# Nanobody swaps against a Hoeflea UPF0235 protein

The starting design is a 121-residue nanobody (VHH) that does not settle into any reliable position on its target, the UPF0235 protein LL06_21790 from Hoeflea. All structures here, and every gain, loss or lack of change, are computed estimates rather than measurements.

Target sequence, possibly one domain of the protein: MSAWVTPRDGAIDVAIRLTPGASLDGIDGLVEDAAGGVRLKARVRAVAEDNKANRAIEKLVAKRLGITKSSVRVVSGETSRSKVLRIEGDPQDLAARLGGLVTAG

Starting nanobody: QVQLQESGGGLEQPGGSLRLSCATSGVLSSIRAIGWYRQAPGKQRELVATFVSEGFTAYADFVEGRFTISRDNAKNTVYLQMNGLRPEDTAVYYCHAYLLSGSGRYKSSYWGQGTQVTVSS

Here is the predicted structure of the unmutated complex.
Amino acid sequence: MSAWVTPRDGAIDVAIRLTPGASLDGIDGLVEDAAGGVRLKARVRAVAEDNKANRAIEKLVAKRLGITKSSVRVVSGETSRSKVLRIEGDPQDLAARLGGLVTAG
Amino acid sequence: QVQLQESGGGLEQPGGSLRLSCATSGVLSSIRAIGWYRQAPGKQRELVATFVSEGFTAYADFVEGRFTISRDNAKNTVYLQMNGLRPEDTAVYYCHAYLLSGSGRYKSSYWGQGTQVTVSS
Repeated sequence: MSAWVTPRDGAIDVAIRLTPGASLDGIDGLVEDAAGGVRLKARVRAVAEDNKANRAIEKLVAKRLGITKSSVRVVSGETSRSKVLRIEGDPQDLAARLGGLVTAG
Repeated sequence: QVQLQESGGGLEQPGGSLRLSCATSGVLSSIRAIGWYRQAPGKQRELVATFVSEGFTAYADFVEGRFTISRDNAKNTVYLQMNGLRPEDTAVYYCHAYLLSGSGRYKSSYWGQGTQVTVSS
């Protein structure tokens, strides 16, 4: 069972723990939730209203992976700090790029 | 260049087990991602399980906890332990490695020749 990434046909789903309204945008590595699930911890300056934080995390992840913004969408948890992003592309390539995010901080 | 050689396929009954091996010509720690795809007749090749260089693993939904990817860095070998086999697991299983250059600027994709897994119905 995958902890924070799940390959799909032509895509990968990524579990996120998002802190909106932060001083800086950033990817902070992996965190374990209370249920033992693992999420990619991220912060965005955007506030948690009117999809601003969702658009910000989509943009941040796309930039960090070097892919188009339209390839990244929130597909679950639109009003929650615990979100799932769907990222279109080859799932093994995307998994490798996502691994780079957790080492690069 | 990286060479990949799969072994361990064969014929098994439903509920049975097989262990696939993928021997690599390079040091596993220099490979960005390495894992297993499968292709059944008339279907697209699909990712089964993969390691990524930061030590995490990913499994396709259809694995449902039945398969476990593992590695032995001393032998430069990756394994797929397949338990609870079902007829729909019948496919050619391919080892696949994805490398990035040291700068991350270039990527290369390498495939093994495949090993047949057949689960009787």

Numbering runs sequentially along each chain and follows no antibody scheme. Each candidate makes one or two swaps in the current lead, the best binder so far.

## The CDR3 and CDR2 loops

The first candidate swaps Gly104 to Tyr in CDR3, and the modelled interface is essentially unchanged. The new tyrosine lies against target Arg97 and hydrogen bonds to its backbone, but this local contact brings no overall gain. The starting design remains the lead.

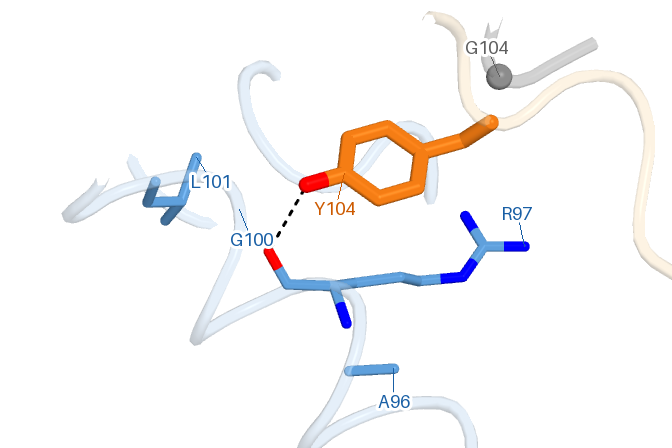
Gly104 to Tyr, with the old residue in gray, the new side chain in orange, and target Ala96, Arg97, Gly100 and Leu101 in blue. Dashes in these pictures mark polar contacts in a single prediction; a bond that most other predictions lack is treated as absent in the text.

With Glu54 to Pro in CDR2 and Tyr98 to Leu in CDR3, the modelled interface improves. The binder now has a defined pose, with Pro54 against target Thr103 and its Leu98 against Asp93 on a target helix. Proline may stiffen the loop, and leucine may fit beside the helix more easily than a bulky ring, though their effects cannot be separated. Both swaps are carried forward.

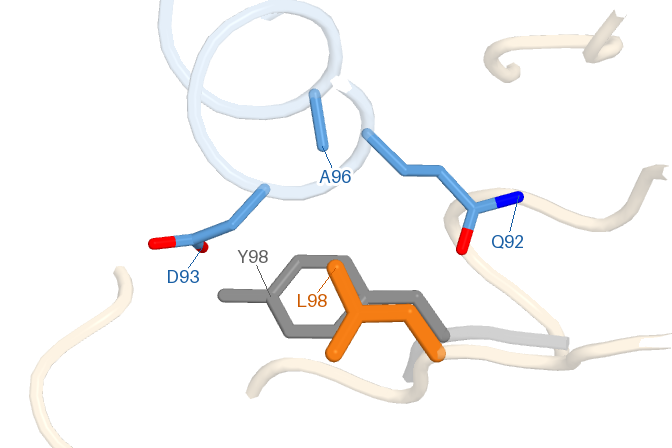
Tyr98 to Leu, beside target Gln92, Asp93 and Ala96.

Swapping Thr50 to Gln in CDR2 makes the modelled interface deteriorate sharply. Thr50 rests against target Gln92 and hydrogen bonds to it, whereas the variant cannot be placed reliably. Glutamine can also form hydrogen bonds, so its greater length may be the problem. The lead keeps Thr50.

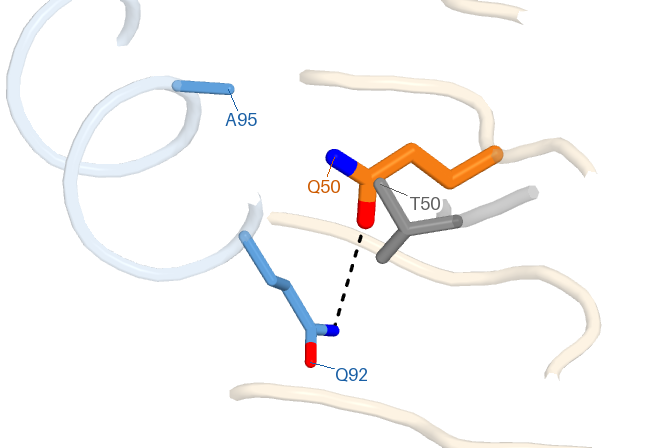
Thr50 to Gln, with target Gln92 and Ala95.

The next candidate pairs Val52 to Asp with Phe56 to Tyr, both in CDR2, and the modelled interface deteriorates greatly. In the current lead both residues touch target Ala95, and Phe56 also covers target Trp4 and Val5. The variant has no dependable pose and is dropped. Burying a charge or a hydroxyl on this nonpolar patch is probably costly, but either swap could be responsible.

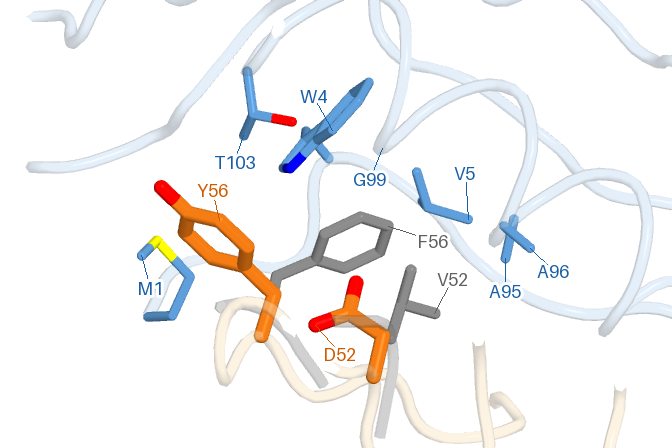
Val52 to Asp and Phe56 to Tyr, laid onto the earlier design's pose near target Trp4, Val5, Ala95 and Ala96.

## Around target Gln92 and Asp93

Two CDR3 swaps, His96 to Phe and Gly104 to Pro, cause the modelled interface to deteriorate. His96 hydrogen bonds to target Gln92, which a phenylalanine side chain cannot do, while Gly104 has no lasting contact. The pose becomes uncertain, perhaps from the lost bond or from proline constraining the loop. Neither swap is kept.

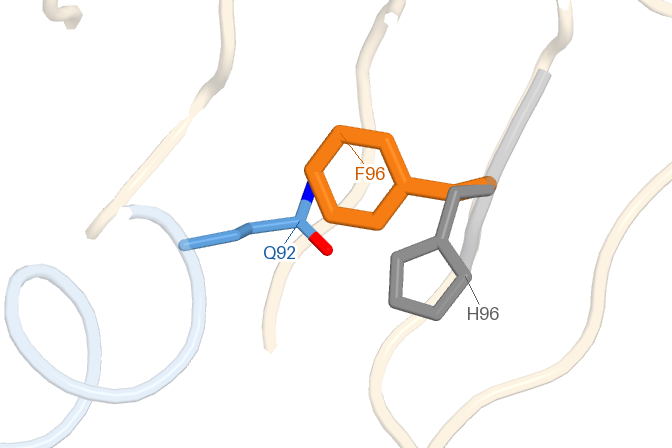
His96 to Phe, laid onto the earlier design's pose beside target Gln92.

When Ile34 to Leu in CDR1 is combined with Lys107 to Tyr in CDR3, the modelled interface deteriorates. Ile34 only grazes target Gln92, but Lys107 forms a salt bridge with target Asp93. Losing that charge pair is a plausible reason why the variant finds no clear position, although the two swaps are confounded. The lead stands.

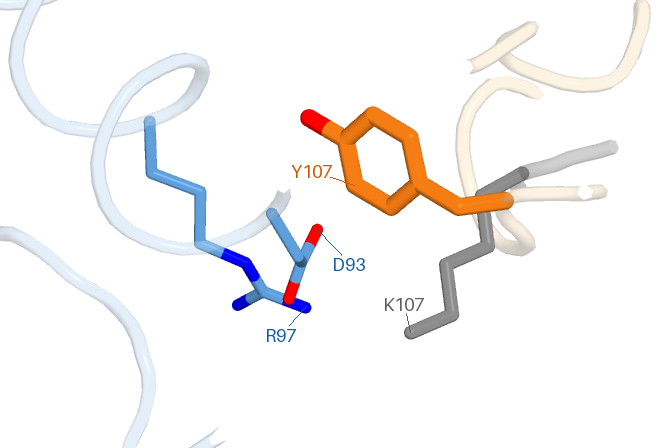
Lys107 to Tyr, near target Asp93 and Arg97.

Val52 to Ile adds a single methylene group to CDR2, and the modelled interface deteriorates severely. Valine sits against target Ala95, and with isoleucine the binder has no trustworthy placement. Since the side chain stays nonpolar, the likely issue is a tight fit. Val52 stays.

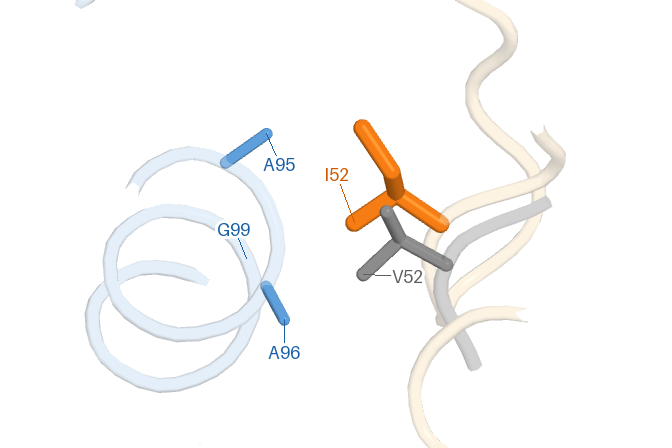
Val52 to Ile, with target Ala95, Ala96 and Gly99.

Tested alone, His96 to Phe makes the modelled interface deteriorate. The group that hydrogen bonds to target Gln92 is gone and the pose is again uncertain. This swap is therefore enough to do harm without Pro104, which suggests that histidine's polar ring suits the neighbouring amide. The lead retains His96.

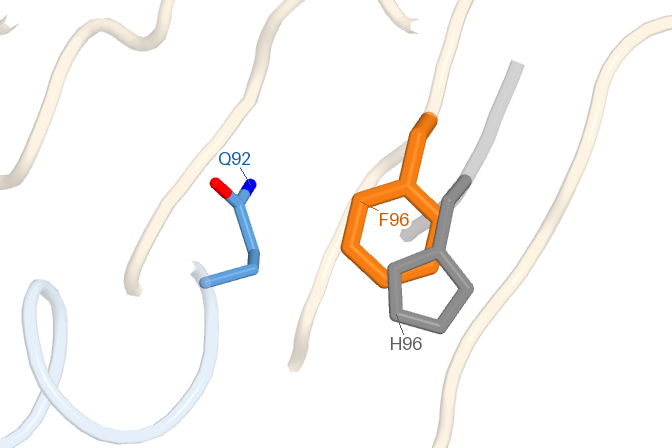
His96 to Phe, next to target Gln92.

For Arg32 to Leu in CDR1 together with Lys107 to His, the modelled interface deteriorates steeply. In the current lead, Arg32 leans on target Ala96 and Lys107 pairs with target Asp93, while the variant has no settled pose. Histidine is shorter than lysine and mostly neutral, so it is probably a poor partner for aspartate, and the loss of Arg32 may add to the damage. Both swaps are discarded.

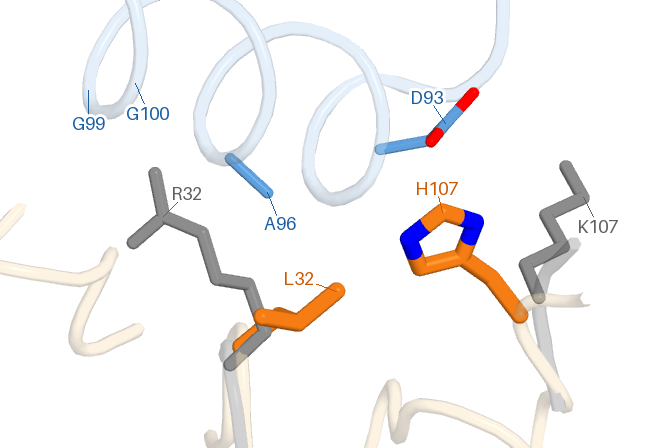
Arg32 to Leu and Lys107 to His, laid onto the earlier design's pose with target Asp93, Ala96, Gly99 and Gly100.

Ile34 to Leu returns, now with Leu98 to Glu in CDR3, and the modelled interface improves. Where Ile34 only brushed target Gln92, Leu34 makes a backbone hydrogen bond to it. Glu98 still lies against target Asp93, but brings its negative charge close to both that residue and target Asp90.

The contacts also shift elsewhere. Binder Ala33 and Leu100 meet target Ala96, and Phe56 reaches the target's own Leu98. Binder Tyr37 and Leu47 leave target Gln92, and Leu47 also leaves target Pro91. This reseating may outweigh the expected repulsion, though neither swap can be credited alone. Both enter the lead.

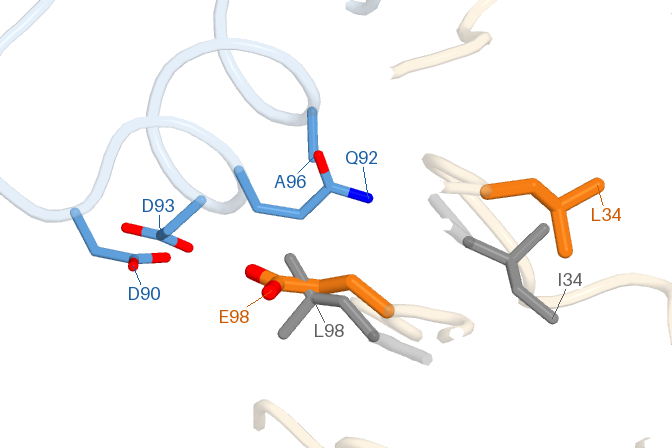
Ile34 to Leu and Leu98 to Glu, with target Asp90, Gln92, Asp93 and Ala96.

## CDR3 along the target helices

With Glu98 to Leu and Gly102 to Arg, both in CDR3, the modelled interface improves. Leucine keeps the contact with target Asp93 without the like charge, and binder Lys107 regains its salt bridge to that aspartate. Binder Arg32 and Ala33 lose their contacts with target Ala96. Position 102 has no persistent contact before or after, so relief of repulsion is the simplest reading, although arginine could act indirectly. This candidate becomes the current lead.

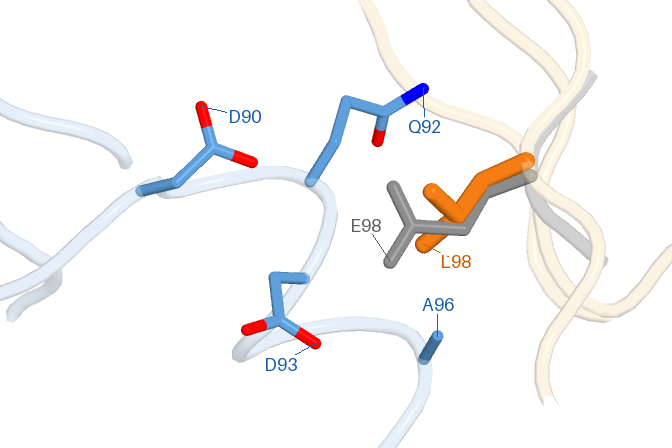
Glu98 to Leu, facing target Asp90, Gln92, Asp93 and Ala96.

Gly104 to Tyr is tried on this lead, and the modelled interface improves. Glycine's backbone hydrogen bond to target Arg97 gives way to a ring lying against target Leu65 and Arg97, while binder Leu100 eases away from Arg97. The same swap was neutral in the starting design, so the extra packing seems to pay only once the rest of the binder is seated. Tyr104 is carried forward.

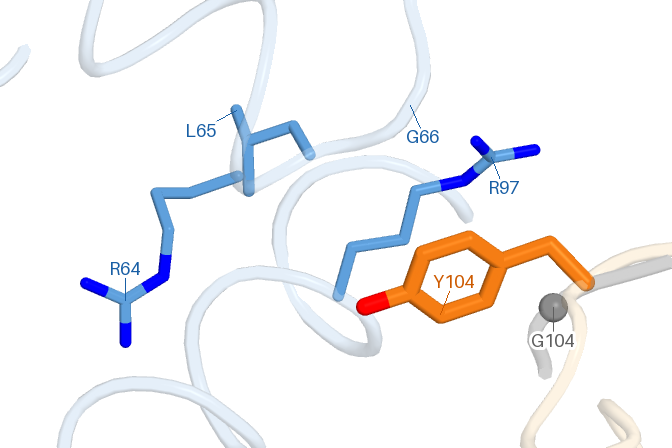
Gly104 to Tyr, beside target Arg64, Leu65, Gly66 and Arg97.

## CDR2 and the target's N-terminal strand

Combining Tyr59 to Arg in CDR2 with Leu100 to Val in CDR3 makes the modelled interface deteriorate sharply. Tyr59 only skims target Thr6 and Pro7, and Leu100 lightly touches target Asp93, Ala96 and Arg97. Such faint contacts do not explain why the variant loses its defined pose. The lead is unchanged.

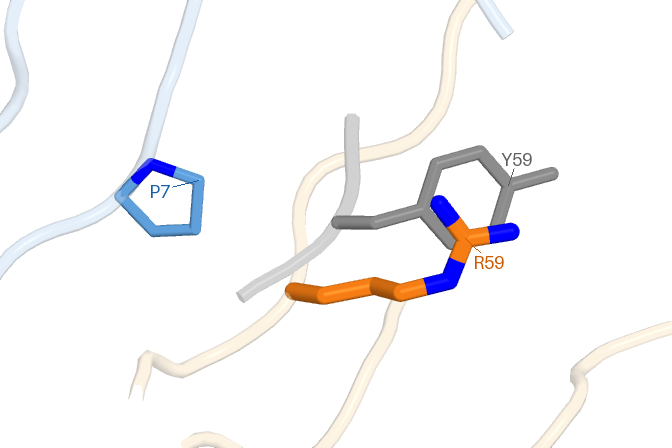
Tyr59 to Arg, near target Pro7.

After the single swap Phe56 to His, the modelled interface deteriorates greatly. Phenylalanine spans target Trp4, Val5, Ala95, Leu98 and Gly99, where strand and helix meet, whereas histidine lies against target Leu30 instead. Binder Thr50 and His96 gain contacts with target Gln92, and Pro54 with target Thr103, but the losses include the Leu34 backbone hydrogen bond. A smaller, more polar ring appears unable to hold the nonpolar patch. Phe56 stays.

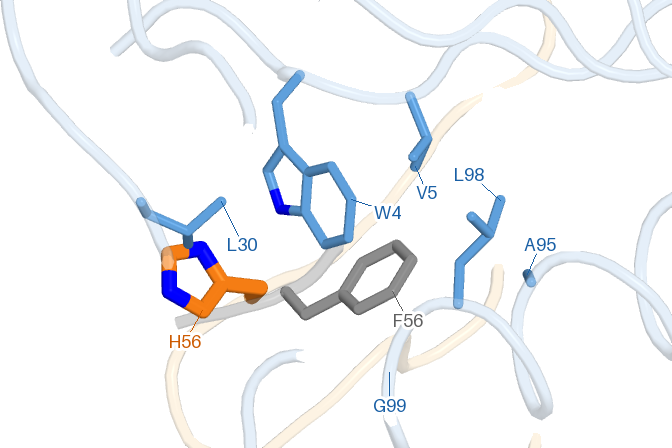
Phe56 to His, among target Trp4, Val5, Leu30, Ala95, Leu98 and Gly99.

The following candidate carries Gly55 to Ala in CDR2 and His96 to Asp in CDR3, and its modelled interface deteriorates severely. In the current lead, Gly55 is just within reach of target Trp4, as His96 is of target Gln92. The variant cannot be positioned with confidence and is dropped. The loop may need glycine's flexibility, or the new charge may be poorly tolerated, but the contacts do not decide this.

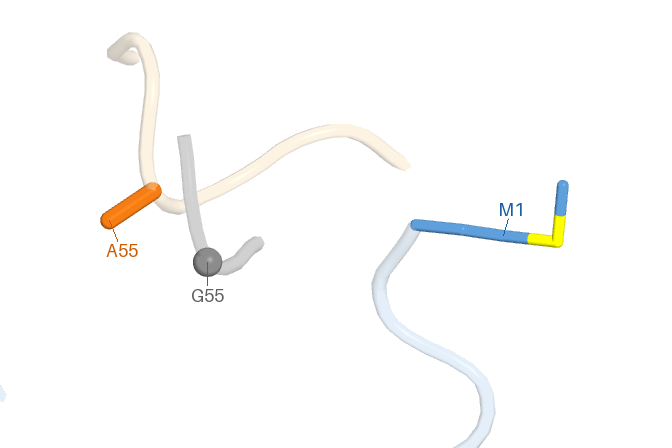
Gly55 to Ala, with target Met1.

## The helix face and its edges

With Thr50 to Asp and Leu100 to Glu, the modelled interface deteriorates steeply. Thr50 hydrogen bonds to target Gln92, and Leu100 sits loosely by target Asp93, Ala96 and Arg97. No reliable pose survives the swaps, and neither is kept. Two new carboxylates may be unwelcome near the target's aspartates, and this is also the second replacement of Thr50 to accompany a large loss.

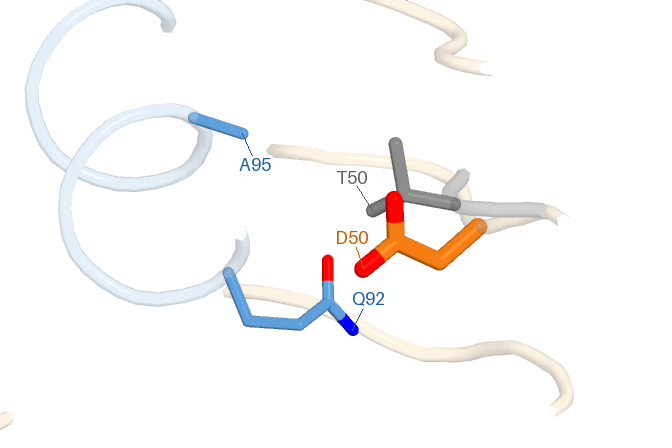
Thr50 to Asp, laid onto the earlier design's pose by target Gln92 and Ala95.

Arg105 to Ala in CDR3 leaves the modelled interface about level. Neither side chain holds a steady contact with the target, which fits the lack of effect. The lead keeps Arg105.

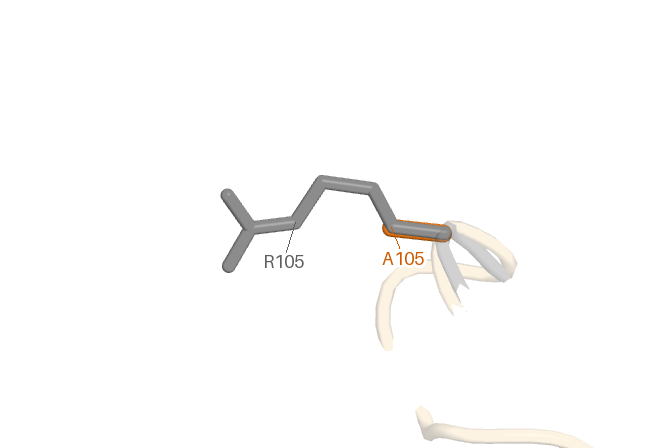
Arg105 to Ala, with no target residue close enough to be drawn.

When His96 to Asp is paired with Ser109 to Asp in CDR3, the modelled interface deteriorates sharply. Position 96 still only grazes target Gln92, and position 109 still has no stable contact. However, binder Leu34 and Thr50 lose their hydrogen bonds to Gln92, and Tyr104 leaves target Leu65. A new hydrogen bond from binder Tyr37 to Gln92 and a Val52 contact with target Ala96 do not compensate. The added acids seem to disturb the seating indirectly, and both are rejected.

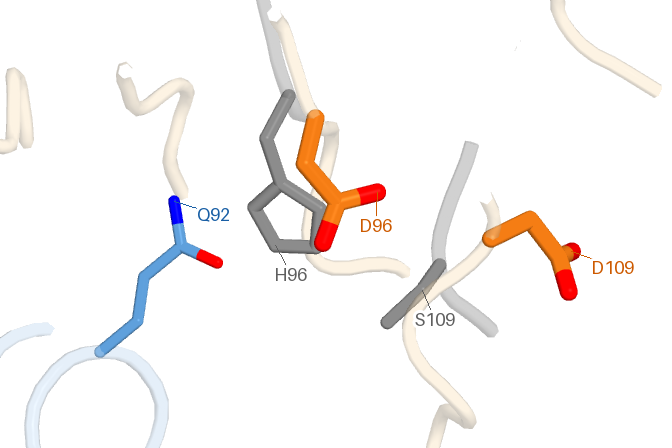
His96 to Asp and Ser109 to Asp, with target Gln92.

Pro54 to Gln and Tyr59 to Ile, both in CDR2, make the modelled interface deteriorate greatly. Pro54 has no lasting contact in this lead, while Gln54 reaches target Gly99 and Thr103. Position 59 stays at the fringe of target Thr6 and Pro7. Binder Tyr37 and His96 gain hydrogen bonds to target Asp90 and Gln92 respectively, but the Leu34 backbone bond disappears, Phe56 leaves target Leu98, and Ala58 leaves target Val5. The new contacts apparently displace more useful ones, and the lead stands.

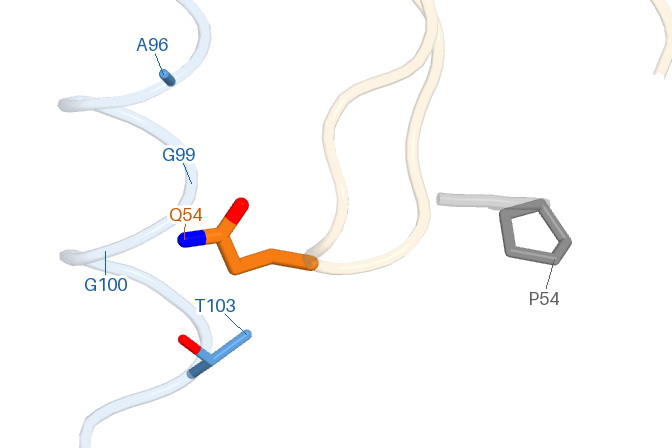
Pro54 to Gln, with the old binder laid onto the new pose near target Ala96, Gly99, Gly100 and Thr103.

## The whole interface

The best design carries Ile34 to Leu, Glu54 to Pro, Tyr98 to Leu, Gly102 to Arg and Gly104 to Tyr. Its modelled interface improves greatly on the start and is predicted with confidence.

Final nanobody: QVQLQESGGGLEQPGGSLRLSCATSGVLSSIRALGWYRQAPGKQRELVATFVSPGFTAYADFVEGRFTISRDNAKNTVYLQMNGLRPEDTAVYYCHALLLSRSYRYKSSYWGQGTQVTVSS

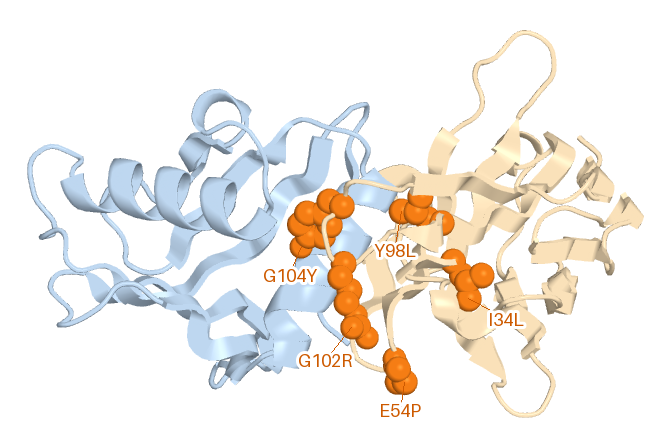
The whole final complex, with the target in pale blue, the binder in pale orange and the side chains that differ from the start as orange spheres.

The predictions favor a binder that covers the target helix from Pro91 to Gly99 and the neighbouring N-terminal strand. On the nonpolar patch around target Trp4, Val5 and Ala95, they favor phenylalanine at binder position 56 and a compact valine at 52. Target Gln92 takes hydrogen bonds from the short Thr50 and the Leu34 backbone, with binder Ala33 and His96 nearby. Target Asp93 is best met by an uncharged leucine at 98 and a positive lysine at 107.

At the edges, an aromatic ring at binder position 104 adds packing on target Leu65 and Arg97 once the pose is established. Binder Leu47 and Ala58 rest on the strand and Asp61 forms a salt bridge with target Arg8, though no swap tests these three.

The predictions argue against longer side chains at 50 and 52, more polar rings at 56, and replacing His96 or Lys107. They also generally disfavor added acids facing the helix: Glu98 appears in one improved candidate, but the design does better still in a candidate that removes it. Several of these preferences rest on paired swaps, so they are less certain than those shown by a single change.